# Editing a minibinder against L-dopachrome isomerase

The target was L-dopachrome isomerase from *Pusillibacter faecalis*.

Target sequence: MPHIQVNATCPIDREQEQQLIAQIGDAISLLPGMKAEYLMIRLEDDCRLFFGGTGSCAFVEIDRFGRIPEEASQALTERLSDILERVLDISRDRMYLKYTENPYWGCHGRNF

Starting binder: SRAEWNRKVDAWAASYRFLSDNPPPSNAEMIRRLDALIAQADALLVEGGDNFYVRQNRDYIKGEVEVTANQ

Predicted starting complex, target first:
């Protein structure tokens, strides 16, 4: 029950898209019980994000049903920051990552 | 029947929600109850065939066992 949205100011080409999907998919397993096959990824490029300083920036939203263990969230933040820096050439100082714990998550016409 | 199976899935999911909201005082008892819910999910998958909702919930519960064991 995870969803990750990446909002980046830079364009994302097809090769970068495939790298992000694969690497973010691998990274989600840092959250207990999560697998790439359960993850929905949304990529938004050419975003109108205004953040102090210069160069590309990104806003990342990580949504999960239920509690997100603090240690796991720190590990995922580190890994996602590495991915975006390597794949999109975005400085770690120009990223925000926001985590949301959700009490309800629907799938198959049912909540978890 | 499919309707009966769906009622079992609903009951199983409700059992997890109750456990999550009302955890027992010991981690060992919590793990035993989570393992029982995992076994019930596996039985549901045998009875009804593969189902993305049941399989994903089972794996989520496996994650909760891991978290509980590391506390």
């Amino acid at each position: 029950m995870p969803h990750i949205q990446v909002n980046a100011t830079c364009p994302i080409d097809r090769e970068q898209e495939q790298q992000l999907i694969a690497q973010i998919g691998d990274a989600i397993s840092l959250l207990p019980g999560m697998k790439a096959e359960y993850l929905m990824i949304r990529l938004e490029d050419d975003c109108r994000l205004f953040f102090g300083g210069t160069g590309s920036c990104a806003f990342v939203e990580i949504d999960r049903f239920g509690r997100i263990p603090e240690e796991a969230s720190q590990a995922l933040t580190e890994r996602l920051s590495d991915i975006l820096e390597r794949v999109l050439d975005i400085s770690r100082d120009r990223m925000y990552l926001k985590y949301t714990e959700n009490p309800y998550w629907g799938c198959h016409g049912r909540n978890f | 029947s499919r309707a009966e199976w769906n009622r079992k899935v609903d009951a199983w999911a409700a059992s997890y929600r109750f456990l999550s909201d009302n955890p027992p005082p010991s981690n060992a008892e919590m793990i035993r109850r989570l393992d029982a819910l995992i076994a019930q999910a596996d039985a549901l998958l045998v009875e009804g065939g593969d189902n993305f909702y049941v399989r994903q919930n089972r794996d989520y519960i496996k994650g909760e066992v891991e978290v509980t064991a590391n506390q």

All structures and binding effects were predicted from computer models, and none was measured.

## Trial 1: R to K at 55, D to E at 59

Given R to K at position 55 and D to E at position 59, both in binder helix 3, the variant was expected to bind less well than the parent sequence. K55 lost the salt bridge to target E37. The longer E59 still paired with target K35 but no longer hydrogen-bonded to Y38. Either loss could have mattered, and neither edit was kept.

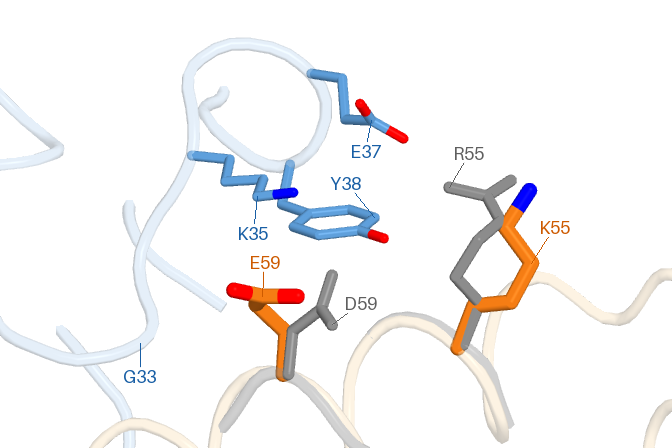
R to K at 55 and D to E at 59 near target K35, E37 and Y38, with old side chains gray, new ones orange and target residues blue. Throughout, dashed lines are the polar contacts of just the one model drawn; the text counts only contacts that most of the models share.

## Trial 2: E to D at 64

With the parent sequence as the baseline, E to D at position 64 left predicted affinity about level. The shorter acid in helix 3 lost its salt bridge to target R64, while binder Y60 gained a hydrogen bond to the backbone of target F65. The bridge seemed dispensable or compensated for, and E64 stayed.

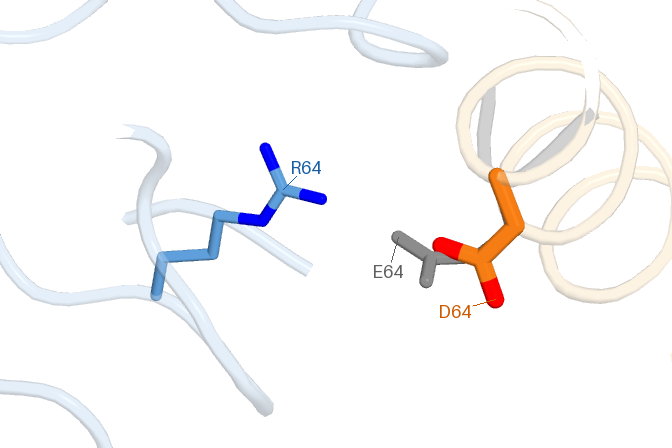
E to D at 64, with target R64.

## Trial 3: D to Q at 10, D to E at 59

D to Q at position 10, with D to E at position 59, appeared to impair modelled binding severely. In helix 1, neutral Q10 rested against target R110 without the former salt bridge. E59 again lost the hydrogen bond to target Y38, although binder R55 gained one. The edits could not be judged separately, and both were dropped.

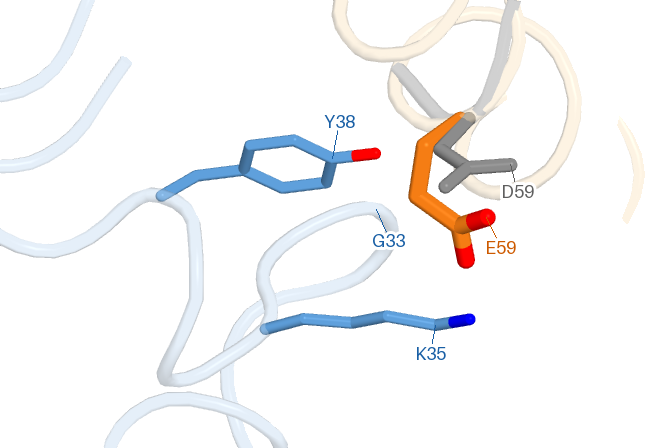
D to E at 59, with target G33, K35 and Y38.

## Trial 4: D to Y at 59, Y to L at 60

Given D to Y at position 59 and Y to L at position 60, the variant was expected to roughly equal the parent sequence. Y59 traded its polar bonds for packing along target G33, M34, K35 and Y38. Next to it in helix 3, L60 held target M1 and F65 but lost R64. Broader packing may have offset the losses. The pair was not adopted.

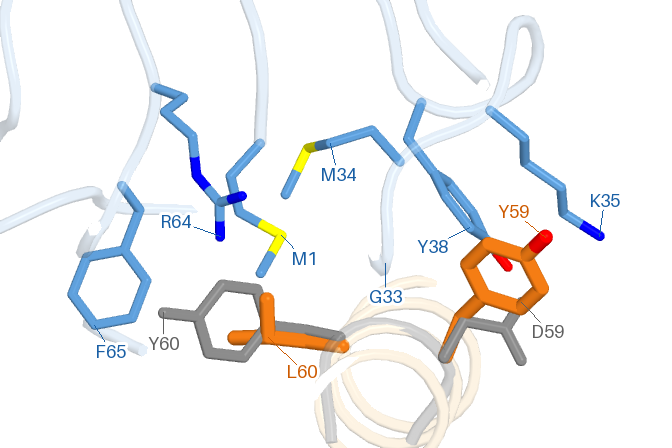
D to Y at 59 and Y to L at 60, with target M1, K35, Y38 and F65.

## Trial 5: R to Y at 17, N to I at 57

Relative to the parent sequence, R to Y at position 17 and N to I at position 57 barely changed predicted affinity. In helix 1, Y17 exchanged a hydrogen bond to the backbone of target F112 for packing against F65 and F112. In helix 3, I57 touched F112 as asparagine had. Binder Y60 gained a hydrogen bond to target R67's backbone, but binder R58 sat near the similarly charged target K35. Neither edit was kept.

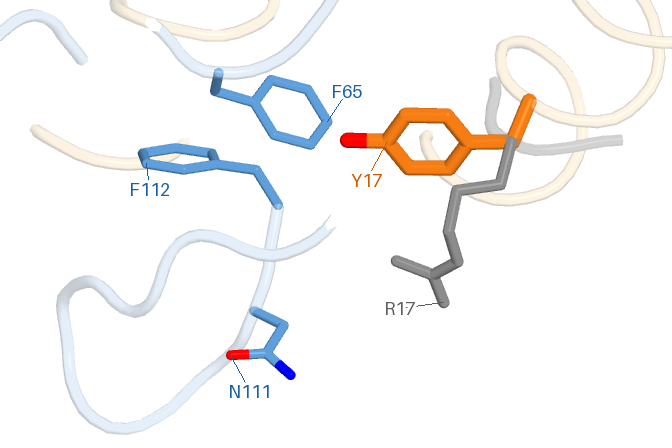
R to Y at 17, with target F65, N111 and F112.

## Trial 6: Y to T at 53, G to I at 63

Y to T at position 53 and G to I at position 63, both in helix 3, appeared to impair predicted binding greatly, though the modelled pose was too uncertain to read new contacts. Y53 had covered target C107, H108 and R110 through F112, while G63 had grazed P32 and G33. Removing the ring or crowding that loop could have been responsible. Both edits were discarded.

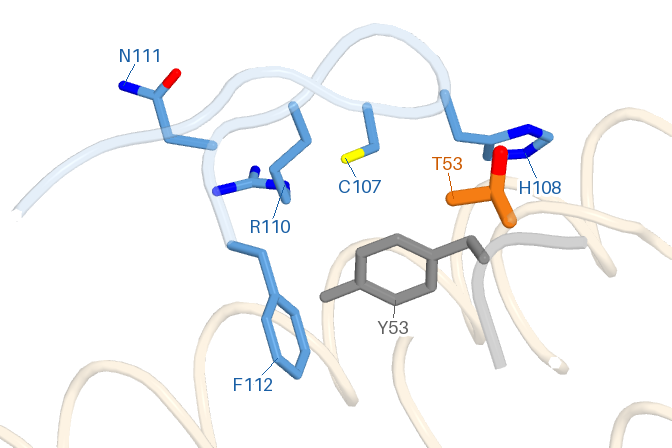
Y to T at 53, with target C107, H108, R110, N111 and F112.

## Trial 7: F to D at 52, Y to E at 60

Given F to D at position 52 and Y to E at position 60, the variant was expected to fall far short of the parent sequence. D52 left target Y38 and C107 for H108. E60 still touched target M1 and F65 and formed a salt bridge with R64. Placing acids against partly nonpolar surfaces probably cost more than the bridge returned, and both rings were retained.

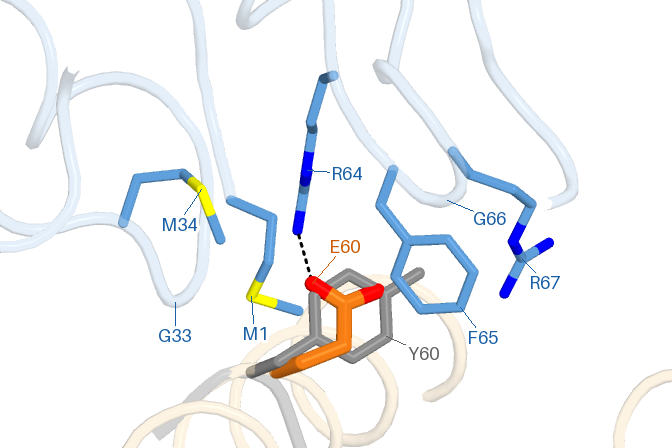
Y to E at 60, with target M1, R64 and F65.

## Trial 8: N to L at 57

Against the parent sequence, N to L at position 57 raised predicted affinity. Both side chains lay against target F112, but leucine probably suited the ring better than a polar amide. Binder Y60 also gained a hydrogen bond to target R67's backbone. Isoleucine had made the same contacts in trial 5 without a gain, so side-chain shape or its accompanying edit may have mattered. L57 was carried forward.

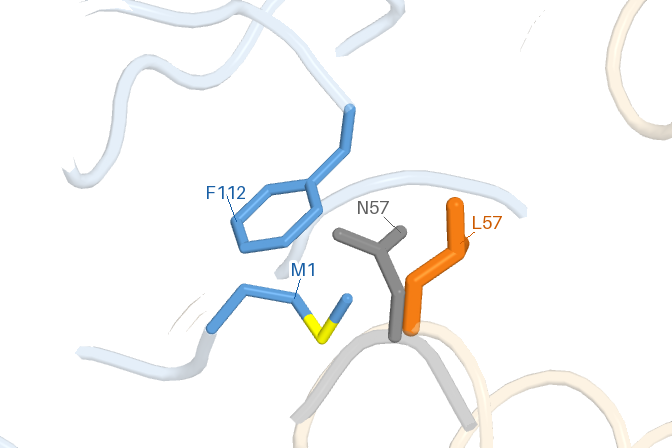
N to L at 57, with target M1 and F112.

## Trial 9: Q to I at 56, Y to V at 60

Q to I at position 56, with Y to V at position 60, appeared to weaken modelled binding sharply. In helix 3, I56 preserved packing with target M1, Y38 and F112 but could not hydrogen-bond to M1's backbone. V60 only brushed the surface tyrosine had filled, losing target F65 and the R67 bond. Both edits were dropped.

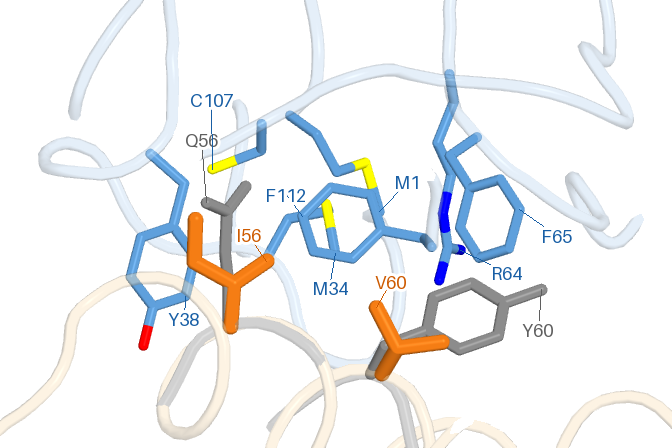
Q to I at 56 and Y to V at 60, with target M1, Y38, F65 and F112.

## Trial 10: R to H at 17, Y to T at 60

Given R to H at position 17 and Y to T at position 60, the variant was expected to trail the parent sequence. The backbone hydrogen bond from position 17 moved from target N111 to F112, and binder N6 lost its bond to target R110. T60 reached only target M1, again suggesting that a short side chain underfilled this site. Neither edit was kept.

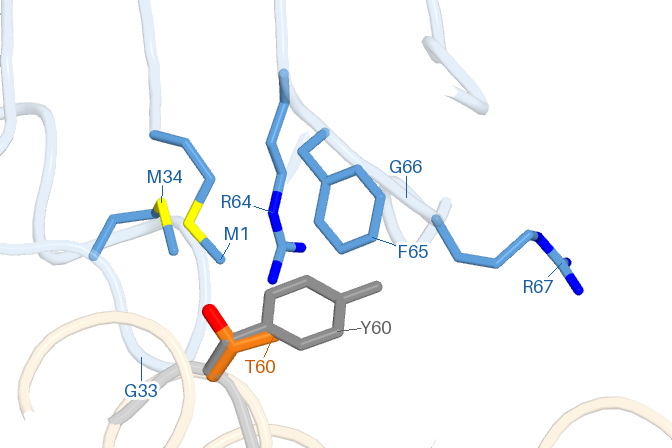
Y to T at 60, with target M1, M34, R64, F65 and R67.

## Trial 11: V to T at 67

With the parent sequence as the baseline, V to T at position 67 held predicted affinity about steady. The similarly sized side chain, late in helix 3, shifted from target P32 to P69. This spot seemed to tolerate a hydroxyl, but V67 stayed.

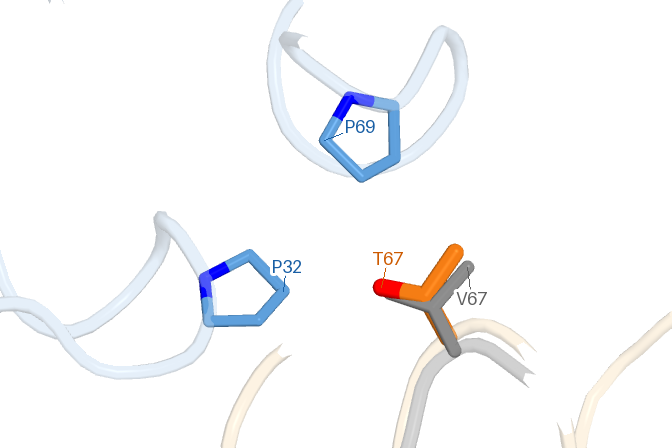
V to T at 67, with target P32 and P69.

## Trial 12: F to I at 52, D to K at 59

F to I at position 52, with D to K at position 59, appeared to impair modelled binding severely. I52 lost target Y38 and scarcely reached C107, which binder Y53 also stopped touching. K59 gave up the salt bridge to target K35 and the hydrogen bond to Y38. Unlike tyrosine at 59, it brought a positive charge and little added packing. Both edits were discarded.

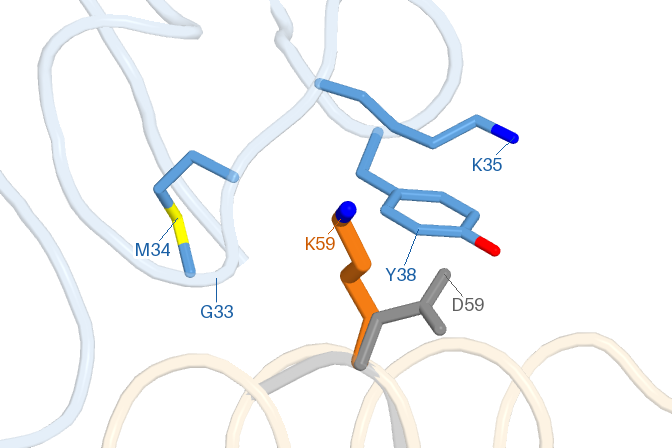
D to K at 59, with target G33, K35 and Y38.

## Trial 13: A to R at 13, Y to W at 53

Given A to R at position 13 and Y to W at position 53, the variant was expected to surpass the parent sequence. Where alanine had made no lasting contact, R13 reached from helix 1 to pack against target F112 and hydrogen-bond to the N111 and F112 backbones. W53 covered the same target residues as tyrosine, its backbone partner switching from N111 to R110. Binder R17 gained contacts with target F65 and P103. The pair probably gripped the target's C-terminal loop more fully, and both were carried forward.

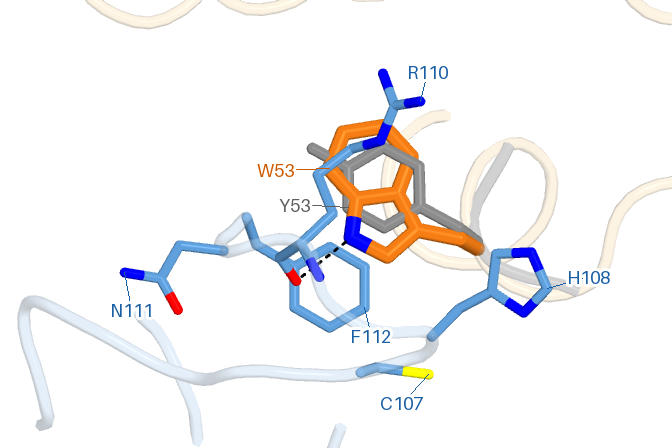
Y to W at 53, with target C107, H108, R110, N111 and F112.

## Trial 14: D to E at 10

Relative to the parent sequence, D to E at position 10 left predicted affinity about unchanged. E10 lost the salt bridge to target R110, while binder E64 gained one with target R67. Losing the R110 bridge therefore seemed insufficient by itself to explain trial 3. D10 was retained.

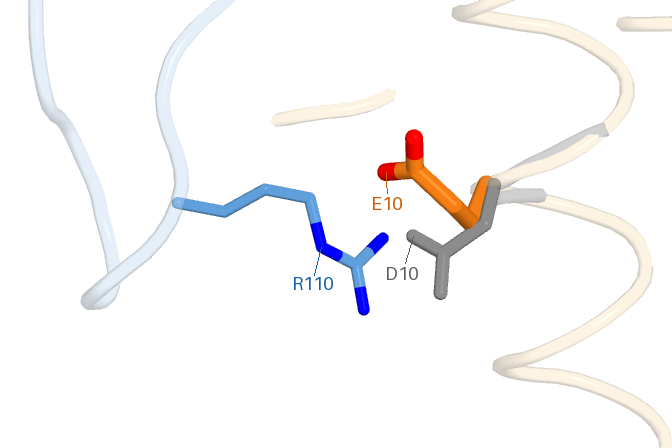
D to E at 10, with target R110.

## Trial 15: W to I at 53, Q to Y at 56

W to I at position 53, with Q to Y at position 56, appeared to weaken modelled binding greatly. Y56 preserved glutamine's contacts and added target M34, but I53 lost target R110 and N111. Binder V9 and R13 also lost hold of target R110 and F112, respectively, leaving R13 near R110's positive charge. The large ring may have supported these neighboring contacts. Both edits were dropped.

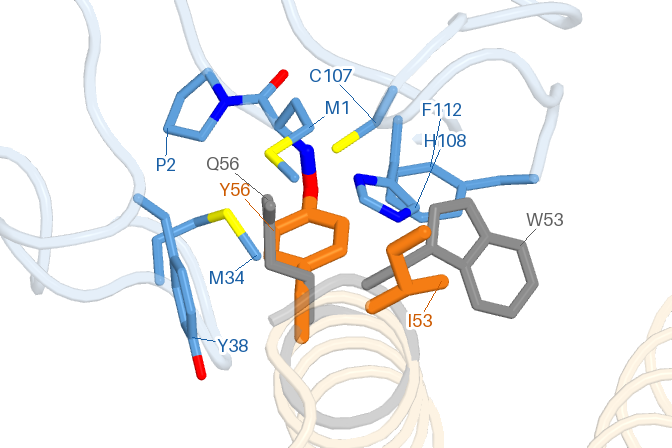
W to I at 53 and Q to Y at 56, with target M1, Y38, C107 and F112.

## Trial 16: V to Y at 9, R to L at 55

Given V to Y at position 9 and R to L at position 55, the variant was expected to fall short of the parent sequence. In helix 1, Y9 leaned on target R110 as valine had. L55 lost the target E37 salt bridge and only grazed Y38. That loss, shared with trial 1, was a plausible cause. Neither edit was kept.

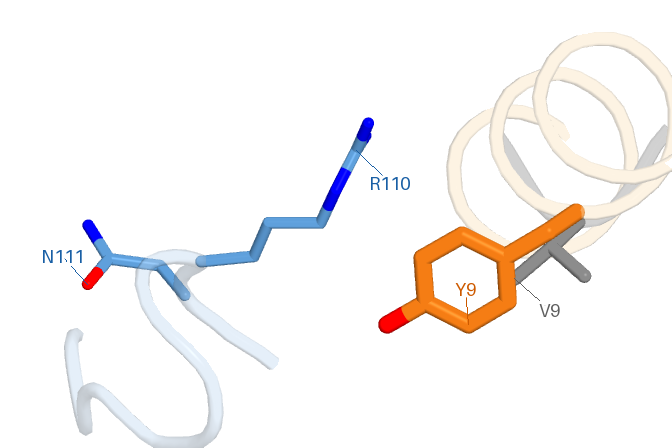
V to Y at 9, with target R110 and N111.

## Trial 17: W to E at 53, R to F at 55

Against the parent sequence, W to E at position 53 and R to F at position 55 lowered predicted affinity. E53 lost target R110 and N111, disturbing binder V9 and R13 as isoleucine had. F55 could not pair with target E37. The contacts did not explain why this setback was milder than trial 15. Both edits were discarded.

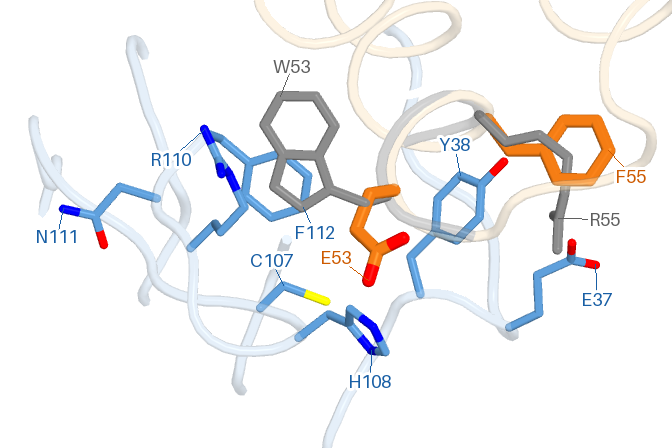
W to E at 53 and R to F at 55, with target E37, C107, R110 and F112.

## Trial 18: N to I at 6, R to K at 17

N to I at position 6, with R to K at position 17, appeared to have little effect on modelled binding. I6 lost the hydrogen bond to target R110. K17 bonded to target F112's backbone but no longer reached F65 or P103. These helix 1 contacts seemed secondary, and the parent sequence stood.

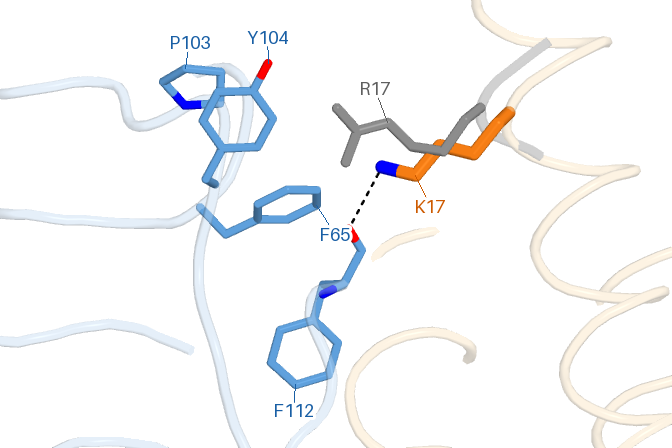
R to K at 17, with target F65, P103 and F112.

## Trial 19: F to M at 52, G to V at 63

Given F to M at position 52 and G to V at position 63, the variant was expected to fall far below the parent sequence. M52 held target Y38 but lost C107. V63 pressed against target P32, while binder D59, Y60 and V67 lost packing with target Y38, M34 and P32, respectively. Added bulk at 63 may have pushed helix 3 away. Neither edit was kept.

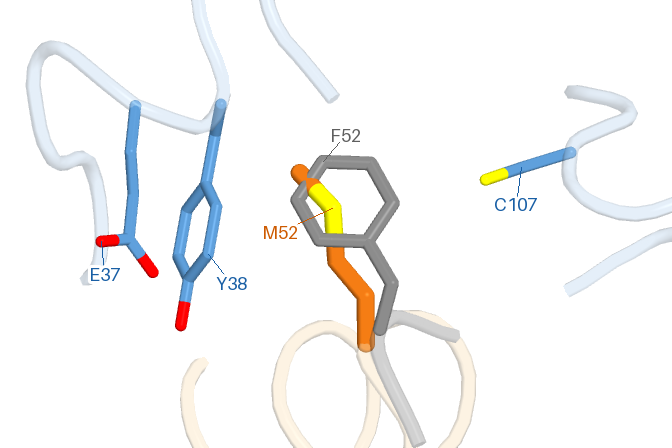
F to M at 52, with target E37, Y38 and C107.

## The final design

The best design came from trial 13 and carried A to R at position 13, Y to W at position 53 and N to L at position 57. It was predicted to bind far better than the starting binder, with a confidently modelled interface.

Final binder: SRAEWNRKVDAWRASYRFLSDNPPPSNAEMIRRLDALIAQADALLVEGGDNFWVRQLRDYIKGEVEVTANQ

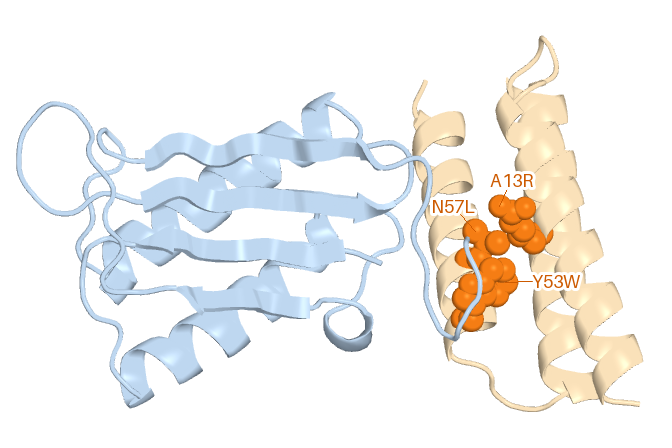
The final complex, with the target pale blue, the binder pale orange and side chains that differ from the start as orange spheres.

## What the predictions favored

Helix 3 carried most of the interface. The predictions favored a large aromatic at binder position 53 across target C107, H108 and R110 through F112, with leucine at 57 and, from helix 1, arginine at 13 against F112. They also favored phenylalanine at 52 against target Y38 and C107, glutamine at 56 bonding to target M1, and a sizeable side chain at 60, such as tyrosine, against target M1 and F65.

Binder R55 and D59 complemented target E37 and K35, although tyrosine at 59 was tolerated alongside leucine at 60. Binder positions 6, 17, 64 and 67 accepted some change, as did position 10 when it stayed acidic.

Changes to avoid were replacing F52 or R55, losing the ring at 53, putting a short or acidic residue at 60, placing lysine at 59 and adding bulk at 63. These warnings all came from paired edits, so each position's share remained uncertain.